User: What surface does this antibody Fv cover on its target, an Lcl C-terminal domain-containing protein from Campylobacterota?

Target: MKKKLLILATVVSLHAGEMAIDGYTGLTWQDNRDVVDNLVTYKKAYQYCQDLTLEGYSDWRVPTITELLTLVSYNKYKPAIIGGFNHVEDNFYWSSTPFKDDSTQNWGVDFRDGVSEPNGISYDRRVRCVRTTNPPKK

Starting Fv: VH: EVQLVQSGAEVKKPGSSVKVSCKASGYYFDFSLIHWVRQAPGQGLEWIGEILPILGRINYNQKFKDRATLTVDKSTSTAYMELSSLRSEDTAVYYCARLSLDHLNGPQSEIWGQGTLVTVSS VL: DIQMTQSPSSVSASVGDRVTITCKASQGISVRLAWYQQKPGKSPKLLIYAGGNLQSGVPSRFSDSGSGTDFTLTISSLQPEDFATYFCQQQYSDPRTFGGGTKVEIK

The predicted pose of the binder on its target:
Amino acid sequence: MKKKLLILATVVSLHAGEMAIDGYTGLTWQDNRDVVDNLVTYKKAYQYCQDLTLEGYSDWRVPTITELLTLVSYNKYKPAIIGGFNHVEDNFYWSSTPFKDDSTQNWGVDFRDGVSEPNGISYDRRVRCVRTTNPPKK
Amino acid sequence: EVQLVQSGAEVKKPGSSVKVSCKASGYYFDFSLIHWVRQAPGQGLEWIGEILPILGRINYNQKFKDRATLTVDKSTSTAYMELSSLRSEDTAVYYCARLSLDHLNGPQSEIWGQGTLVTVSS
Amino acid sequence: DIQMTQSPSSVSASVGDRVTITCKASQGISVRLAWYQQKPGKSPKLLIYAGGNLQSGVPSRFSDSGSGTDFTLTISSLQPEDFATYFCQQQYSDPRTFGGGTKVEIK
């Protein structure tokens, strides 16, 4: 009996307005010009996602490193991202995952090549906010 | 110190399998792509595949897709490469590596395991 | 698969000589090429990545040039410790293929 392979998206499942919906992960991603235009410290990235109202949703957040890595396509370069996004720059994007060995750094992904790395939280980097597509009830 | 330490040399018969281990230390294993590369005696390097431990995402060189299996054990920070249906032409040194593409200095810099010689002979 | 054709297969040179190694991709790979050095019995060591970025600790006598399909590695003044085999690798698409290698022998 063959083991079922983990299937991760090579293209988002649906693009709706300023959102990219990934049915395989159950995540919905921001996809508007703010993603490419805003270069902010991590603190400002956190606040931006927390304050974001987009497509009638207000439960946006900074992705974890694991969530952000689901967007990586190592078969691509500049940017190393799965298909279906309209707004991508090929540089570093924040995650909410702190670097355990140095609290002045957070993990993120550089979408030139999809490599994860820590970055100083005071640097100006991009953020792509995410939400859980069907969040559990409070 | 950042290290990749591989299992020891193995001698195998044709038709059997080998499983090479690669234990990581000194960095965040879960978030780093691990590559497997082999080198037959006197030959060039051949890429087998890659695995991202946190997701279990694997890309194989099509040449090896039917015989190679890449796995990880995140709790021990160890990657494994298993090659089945061994033939004499599978005799090679097998390397695991964290390869750096555009990010060379710091915790994600390139490192290679010491290599594991697998000899396939009758 | 993207084939990487590396030449020459070997070169003999003296200390102080300029050595040039070429690598040609079977299709465009932008600048997504790496150069590795390997000494006998040792793991490969990255020298240069992504079109001219020198790995930390690599001497400045190593440089590369090229984009698209045609790439070169240059050692401007060969030193005794540069005796090794050199490989290019394309990192543009899977499988991440290597060139056949160039053995640099010091006279």

Advisor: It covers a helical patch from I65 to T70, strands carrying W107 and V115 to P118, and loops bearing Y74, Y77, F99 and D113. Binder residues are marked HC or LC for heavy or light chain, and unmarked residues are the target's. Numbering runs sequentially along each chain. All structures and outcomes here come from computation, not measurement.

User: What does LC R32F do?

Advisor: It gives a large predicted loss against the starting design, which remains the template, meaning the best design so far. The arginine lies against Y77, whereas the variant has no reliable binding geometry. A rigid ring may fit there less easily than a flexible chain.

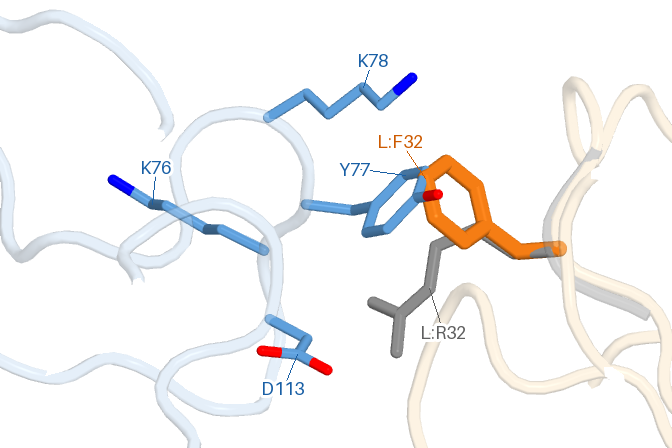
LC R32F is overlaid on the template's pose near K76, Y77 and K78, with the old side chain gray, the new one orange and target residues blue. These views use one predicted model apiece and draw its polar contacts as dashes; the text follows the consensus of the predictions, so the two can differ.

User: And HC Y28F?

Advisor: Predicted affinity falls sharply. The tyrosine touches F99, K100, D101 and W107, and with phenylalanine the Fv cannot be placed with confidence. Only the hydroxyl is removed, suggesting that it matters, perhaps as a partner for D101.

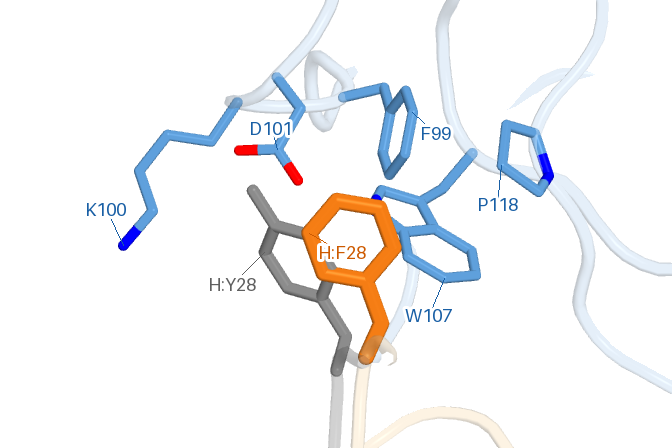
HC Y28F is overlaid on the template's pose beside F99, D101 and W107.

User: What about HC F31A?

Advisor: The modelled interaction gets much weaker. The ring sits against I65, T97 and W107, while its backbone hydrogen-bonds to S116. Alanine probably leaves this largely hydrophobic patch unfilled, and no convincing complex emerges.

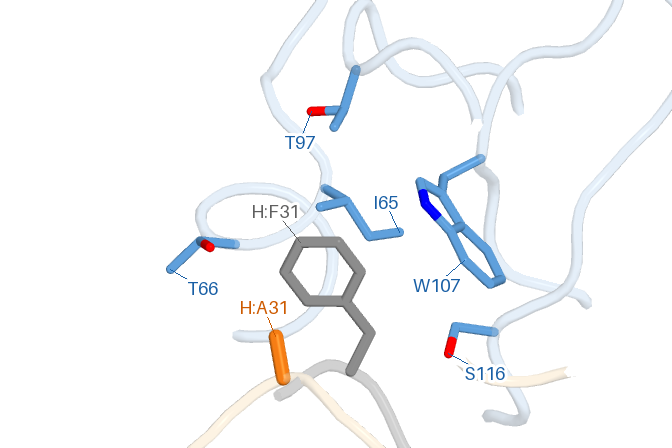
HC F31A is shown with I65, T97, W107 and S116.

User: How does LC S30L fare?

Advisor: It brings a predicted gain and becomes the template. Neither side chain makes steady target contact. Elsewhere, HC F31 reaches L69, LC A50 meets Y77 and LC R96 hydrogen-bonds to N75, while HC D102 loses its backbone bond to D113. Any benefit appears indirect.

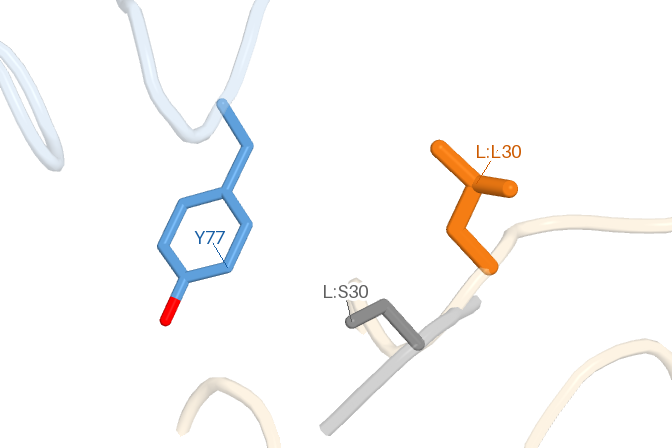
LC S30L is shown with Y77.

User: What happens with HC R57G/L101V plus LC R32E?

Advisor: This variant is far inferior by the score. In the template, HC R57 bonds to the V72 backbone, HC L101 touches W107 and LC R32 touches Y77. Shortened side chains or the reversed charge could explain its uncertain placement, but their effects cannot be separated.

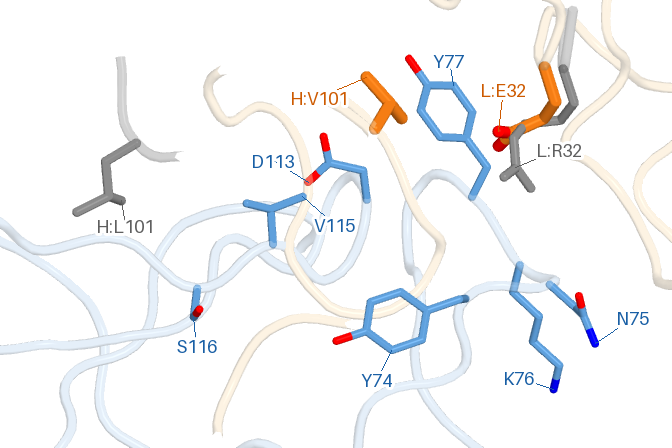
LC R32E and HC L101V are overlaid on the template's pose near Y74, Y77, D113 and V115.

User: And HC G56D?

Advisor: Predicted affinity rises, so this mutation joins LC S30L in the template. Neither glycine nor aspartate consistently touches the target from this CDR-H2 position, and the contacts do not explain the gain.

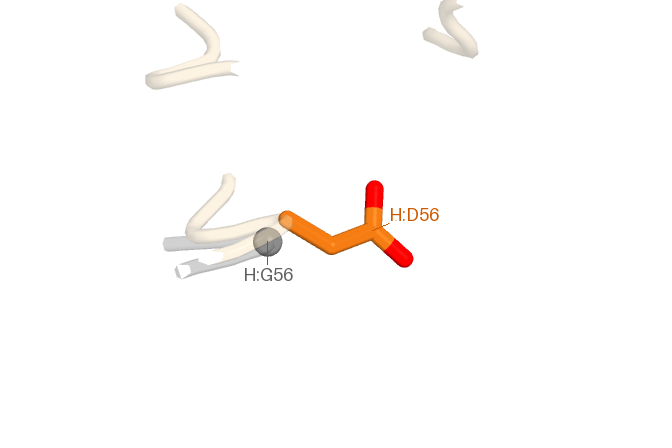
HC G56D is shown with no target residue close enough to draw.

User: What comes of HC I58W/L104V/N105H?

Advisor: The predicted effect is strongly negative. Beforehand, HC I58 grazes L5, HC L104 rests against N119 and HC N105 has no stable partner. The variant yields no dependable complex, and no single mutation can be blamed.

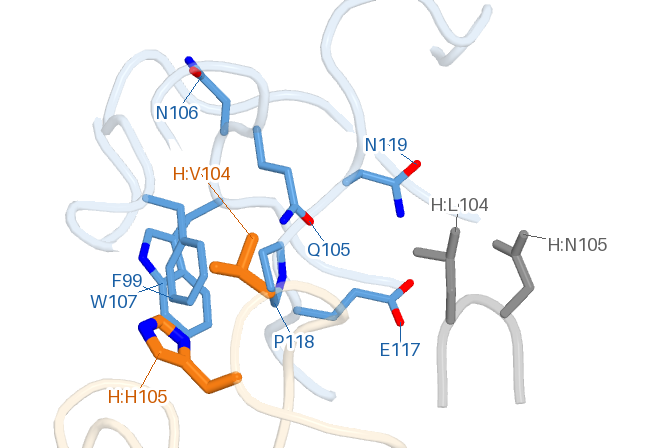
HC L104V/N105H is overlaid on the template's pose near W107, P118 and N119.

User: How about LC L30S/R32L/R96K?

Advisor: The modelled interaction gets stronger, making this the template, with serine restored at LC position 30 and still free of steady contact. LC L32 keeps the arginine's contacts with K76 and Y77 but loses its bond to the Y74 backbone. LC K96 only brushes Y74 and N75, where arginine hydrogen-bonds to both. Meanwhile, the backbones of LC Q91 and LC Y92 gain bonds to N75. CDR-L3 may settle better against this loop, though the credit belongs to the combination.

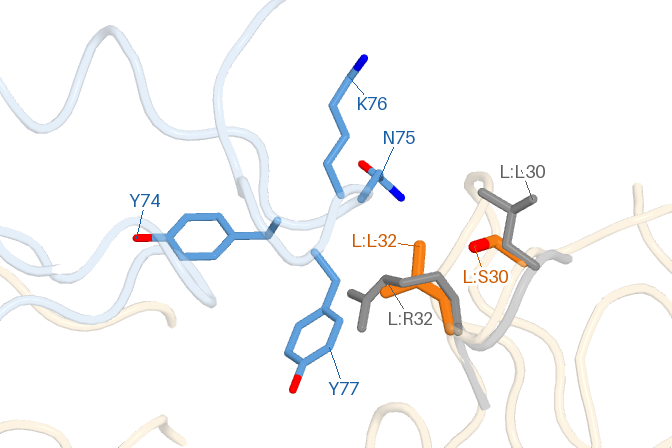
LC L30S/R32L is shown with Y74, N75, K76 and Y77.

User: What does HC I54M/L104I with LC S93A give?

Advisor: A large predicted loss. In the template, HC I54 meets T66, HC L104 has no steady contact and LC S93 skims N75. The variant has no trustworthy pose. Methionine may suit the helix less well than branched isoleucine, but that mutation is not isolated.

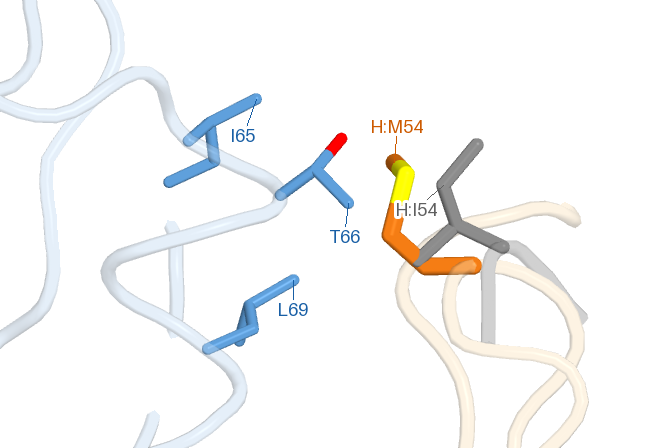
HC I54M is shown beside I65, T66 and L69.

User: And HC Y28N/I54L/L99V?

Advisor: Predicted affinity drops steeply. HC Y28 lies against F99 and W107 and hydrogen-bonds to D101, HC I54 touches T66, and HC L99 touches Y74. With all three changed, the binding geometry is unresolved. Losing the tyrosine is a plausible cause, though the others may contribute.

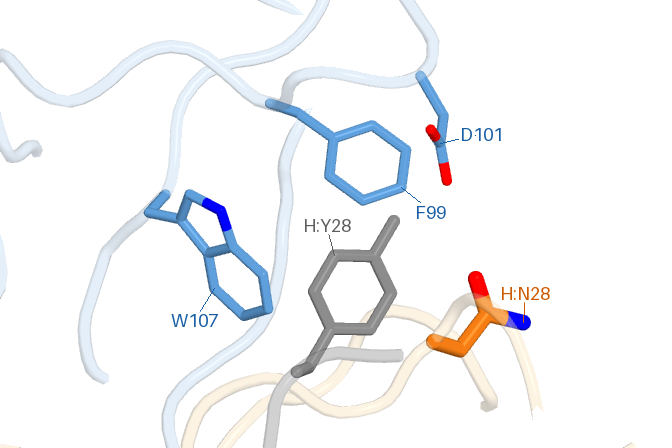
HC Y28N is overlaid on the template's pose near F99, D101 and W107.

User: What about HC Y28T alone?

Advisor: It is far inferior by the score, with no reliable placement. Threonine has a hydroxyl but probably cannot reach D101 or cover F99 and W107. Together with the phenylalanine result, this suggests that the site needs both ring and hydroxyl.

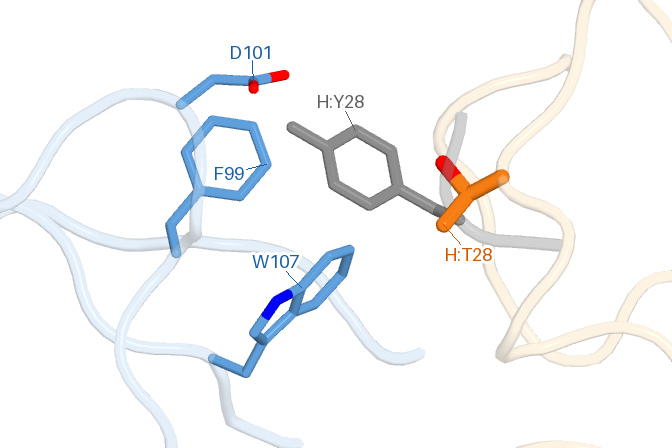
HC Y28T is shown with F99, D101 and W107.

User: How does LC A50L compare?

Advisor: The modelled interaction becomes much weaker. Leucine touches Y77 as alanine does, but the Fv shifts: HC L101 leaves E117 and HC L104 meets P118. Extra bulk beside Y77 may push the binder out of position.

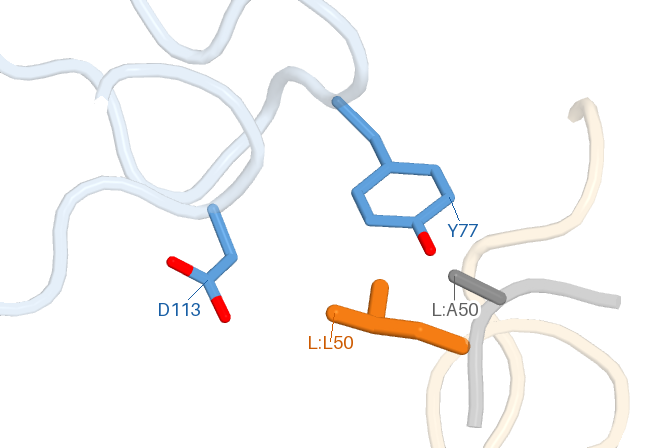
LC A50L is shown with Y77 and D113.

User: What is the effect of HC R57N?

Advisor: The predicted effect is strongly negative. Arginine lies along L8 and donates a hydrogen bond to the V72 backbone. Asparagine is probably too short to do both, and the variant's pose is uncertain.

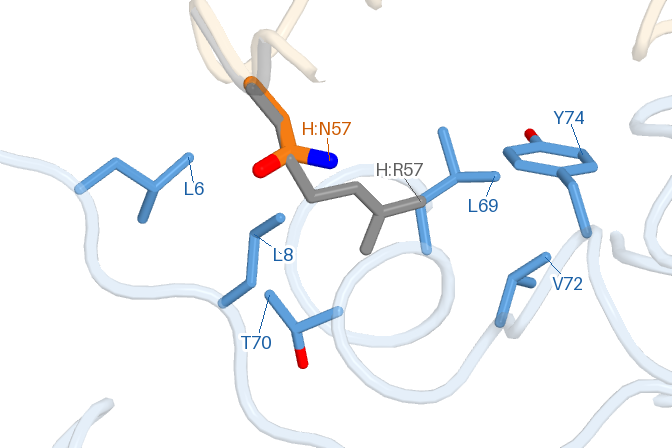
HC R57N is shown near L8, L69, T70 and V72.

User: And LC D94L?

Advisor: Predicted affinity falls a long way. Aspartate hydrogen-bonds to N75, which leucine hardly reaches. The backbone bonds from LC Q91 and LC Y92 to N75 also disappear, although HC L99 gains contact with V115. The carboxylate seems to support a wider polar network.

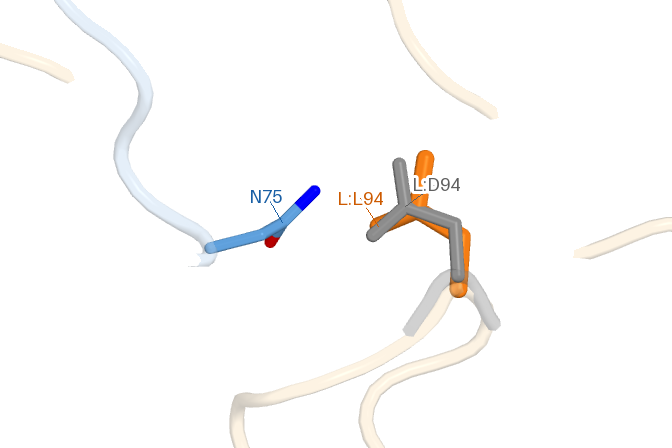
LC D94L is shown with N75.

User: What happens with LC K96R?

Advisor: The reversion causes a large predicted loss. Lysine makes only glancing contact with Y74 and N75, yet arginine leaves no convincing complex. Earlier templates accommodate arginine, so the preference probably depends on context, perhaps on LC L32. The contacts alone do not explain it.

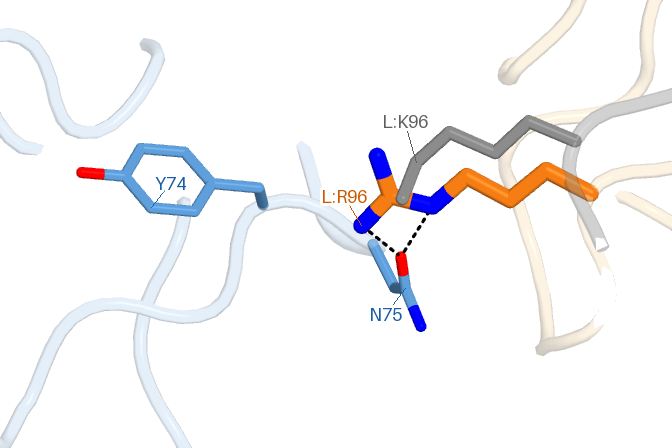
LC K96R is shown beside Y74 and N75.

User: And HC L33W?

Advisor: By the score, it is far inferior. Leucine rests against Y74, while the tryptophan variant cannot be positioned reliably. The larger ring probably crowds that tyrosine.

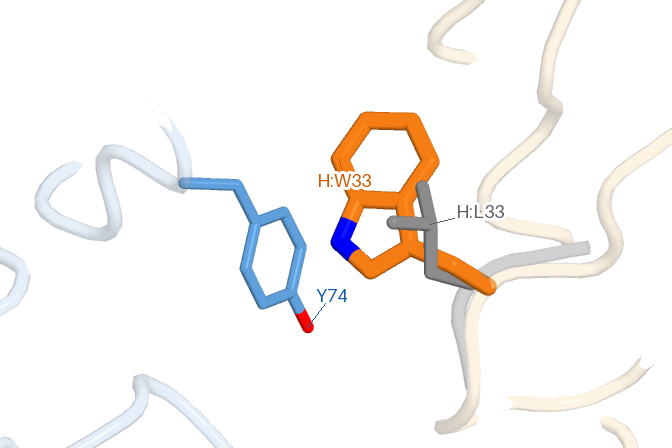
HC L33W is shown with Y74.

User: Which design is best overall, and what does this target want?

Advisor: The best carries HC G56D and LC R32L/R96K. It is far superior to the start by the score, and its predicted interface is moderately confident.

Final Fv: VH: EVQLVQSGAEVKKPGSSVKVSCKASGYYFDFSLIHWVRQAPGQGLEWIGEILPILDRINYNQKFKDRATLTVDKSTSTAYMELSSLRSEDTAVYYCARLSLDHLNGPQSEIWGQGTLVTVSS VL: DIQMTQSPSSVSASVGDRVTITCKASQGISVLLAWYQQKPGKSPKLLIYAGGNLQSGVPSRFSDSGSGTDFTLTISSLQPEDFATYFCQQQYSDPKTFGGGTKVEIK

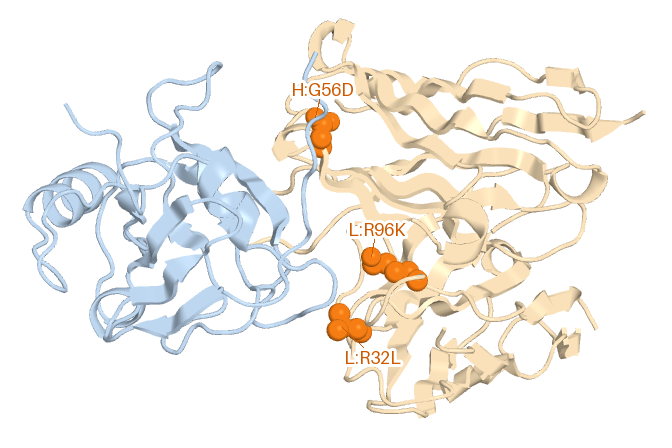
The final complex shows the target in pale blue and the binder in pale orange, with side chains that differ from the start as orange spheres.

On the heavy chain, the predictions favor aromatic anchors: HC Y28, with its ring on F99 and W107 and a hydrogen bond to D101, and HC F31 against I65, L69 and W107. They also favor the reach of HC R57 toward the V72 backbone and the moderate size of HC L33 beside Y74. Aliphatic HC I54 and HC L55 cover the helix, though neither is tested alone, and HC D56 helps without steady contact.

On the light chain, they favor small LC A50 beside Y77 and a hydrogen-bond acceptor, LC D94, facing N75. LC L32 against K76 and Y77 is favored in combination with LC K96.

The predictions argue against trimming the aromatic anchors, shortening HC R57, adding bulky side chains beside Y74 or Y77, and replacing the aspartate at N75's side with a hydrophobic residue.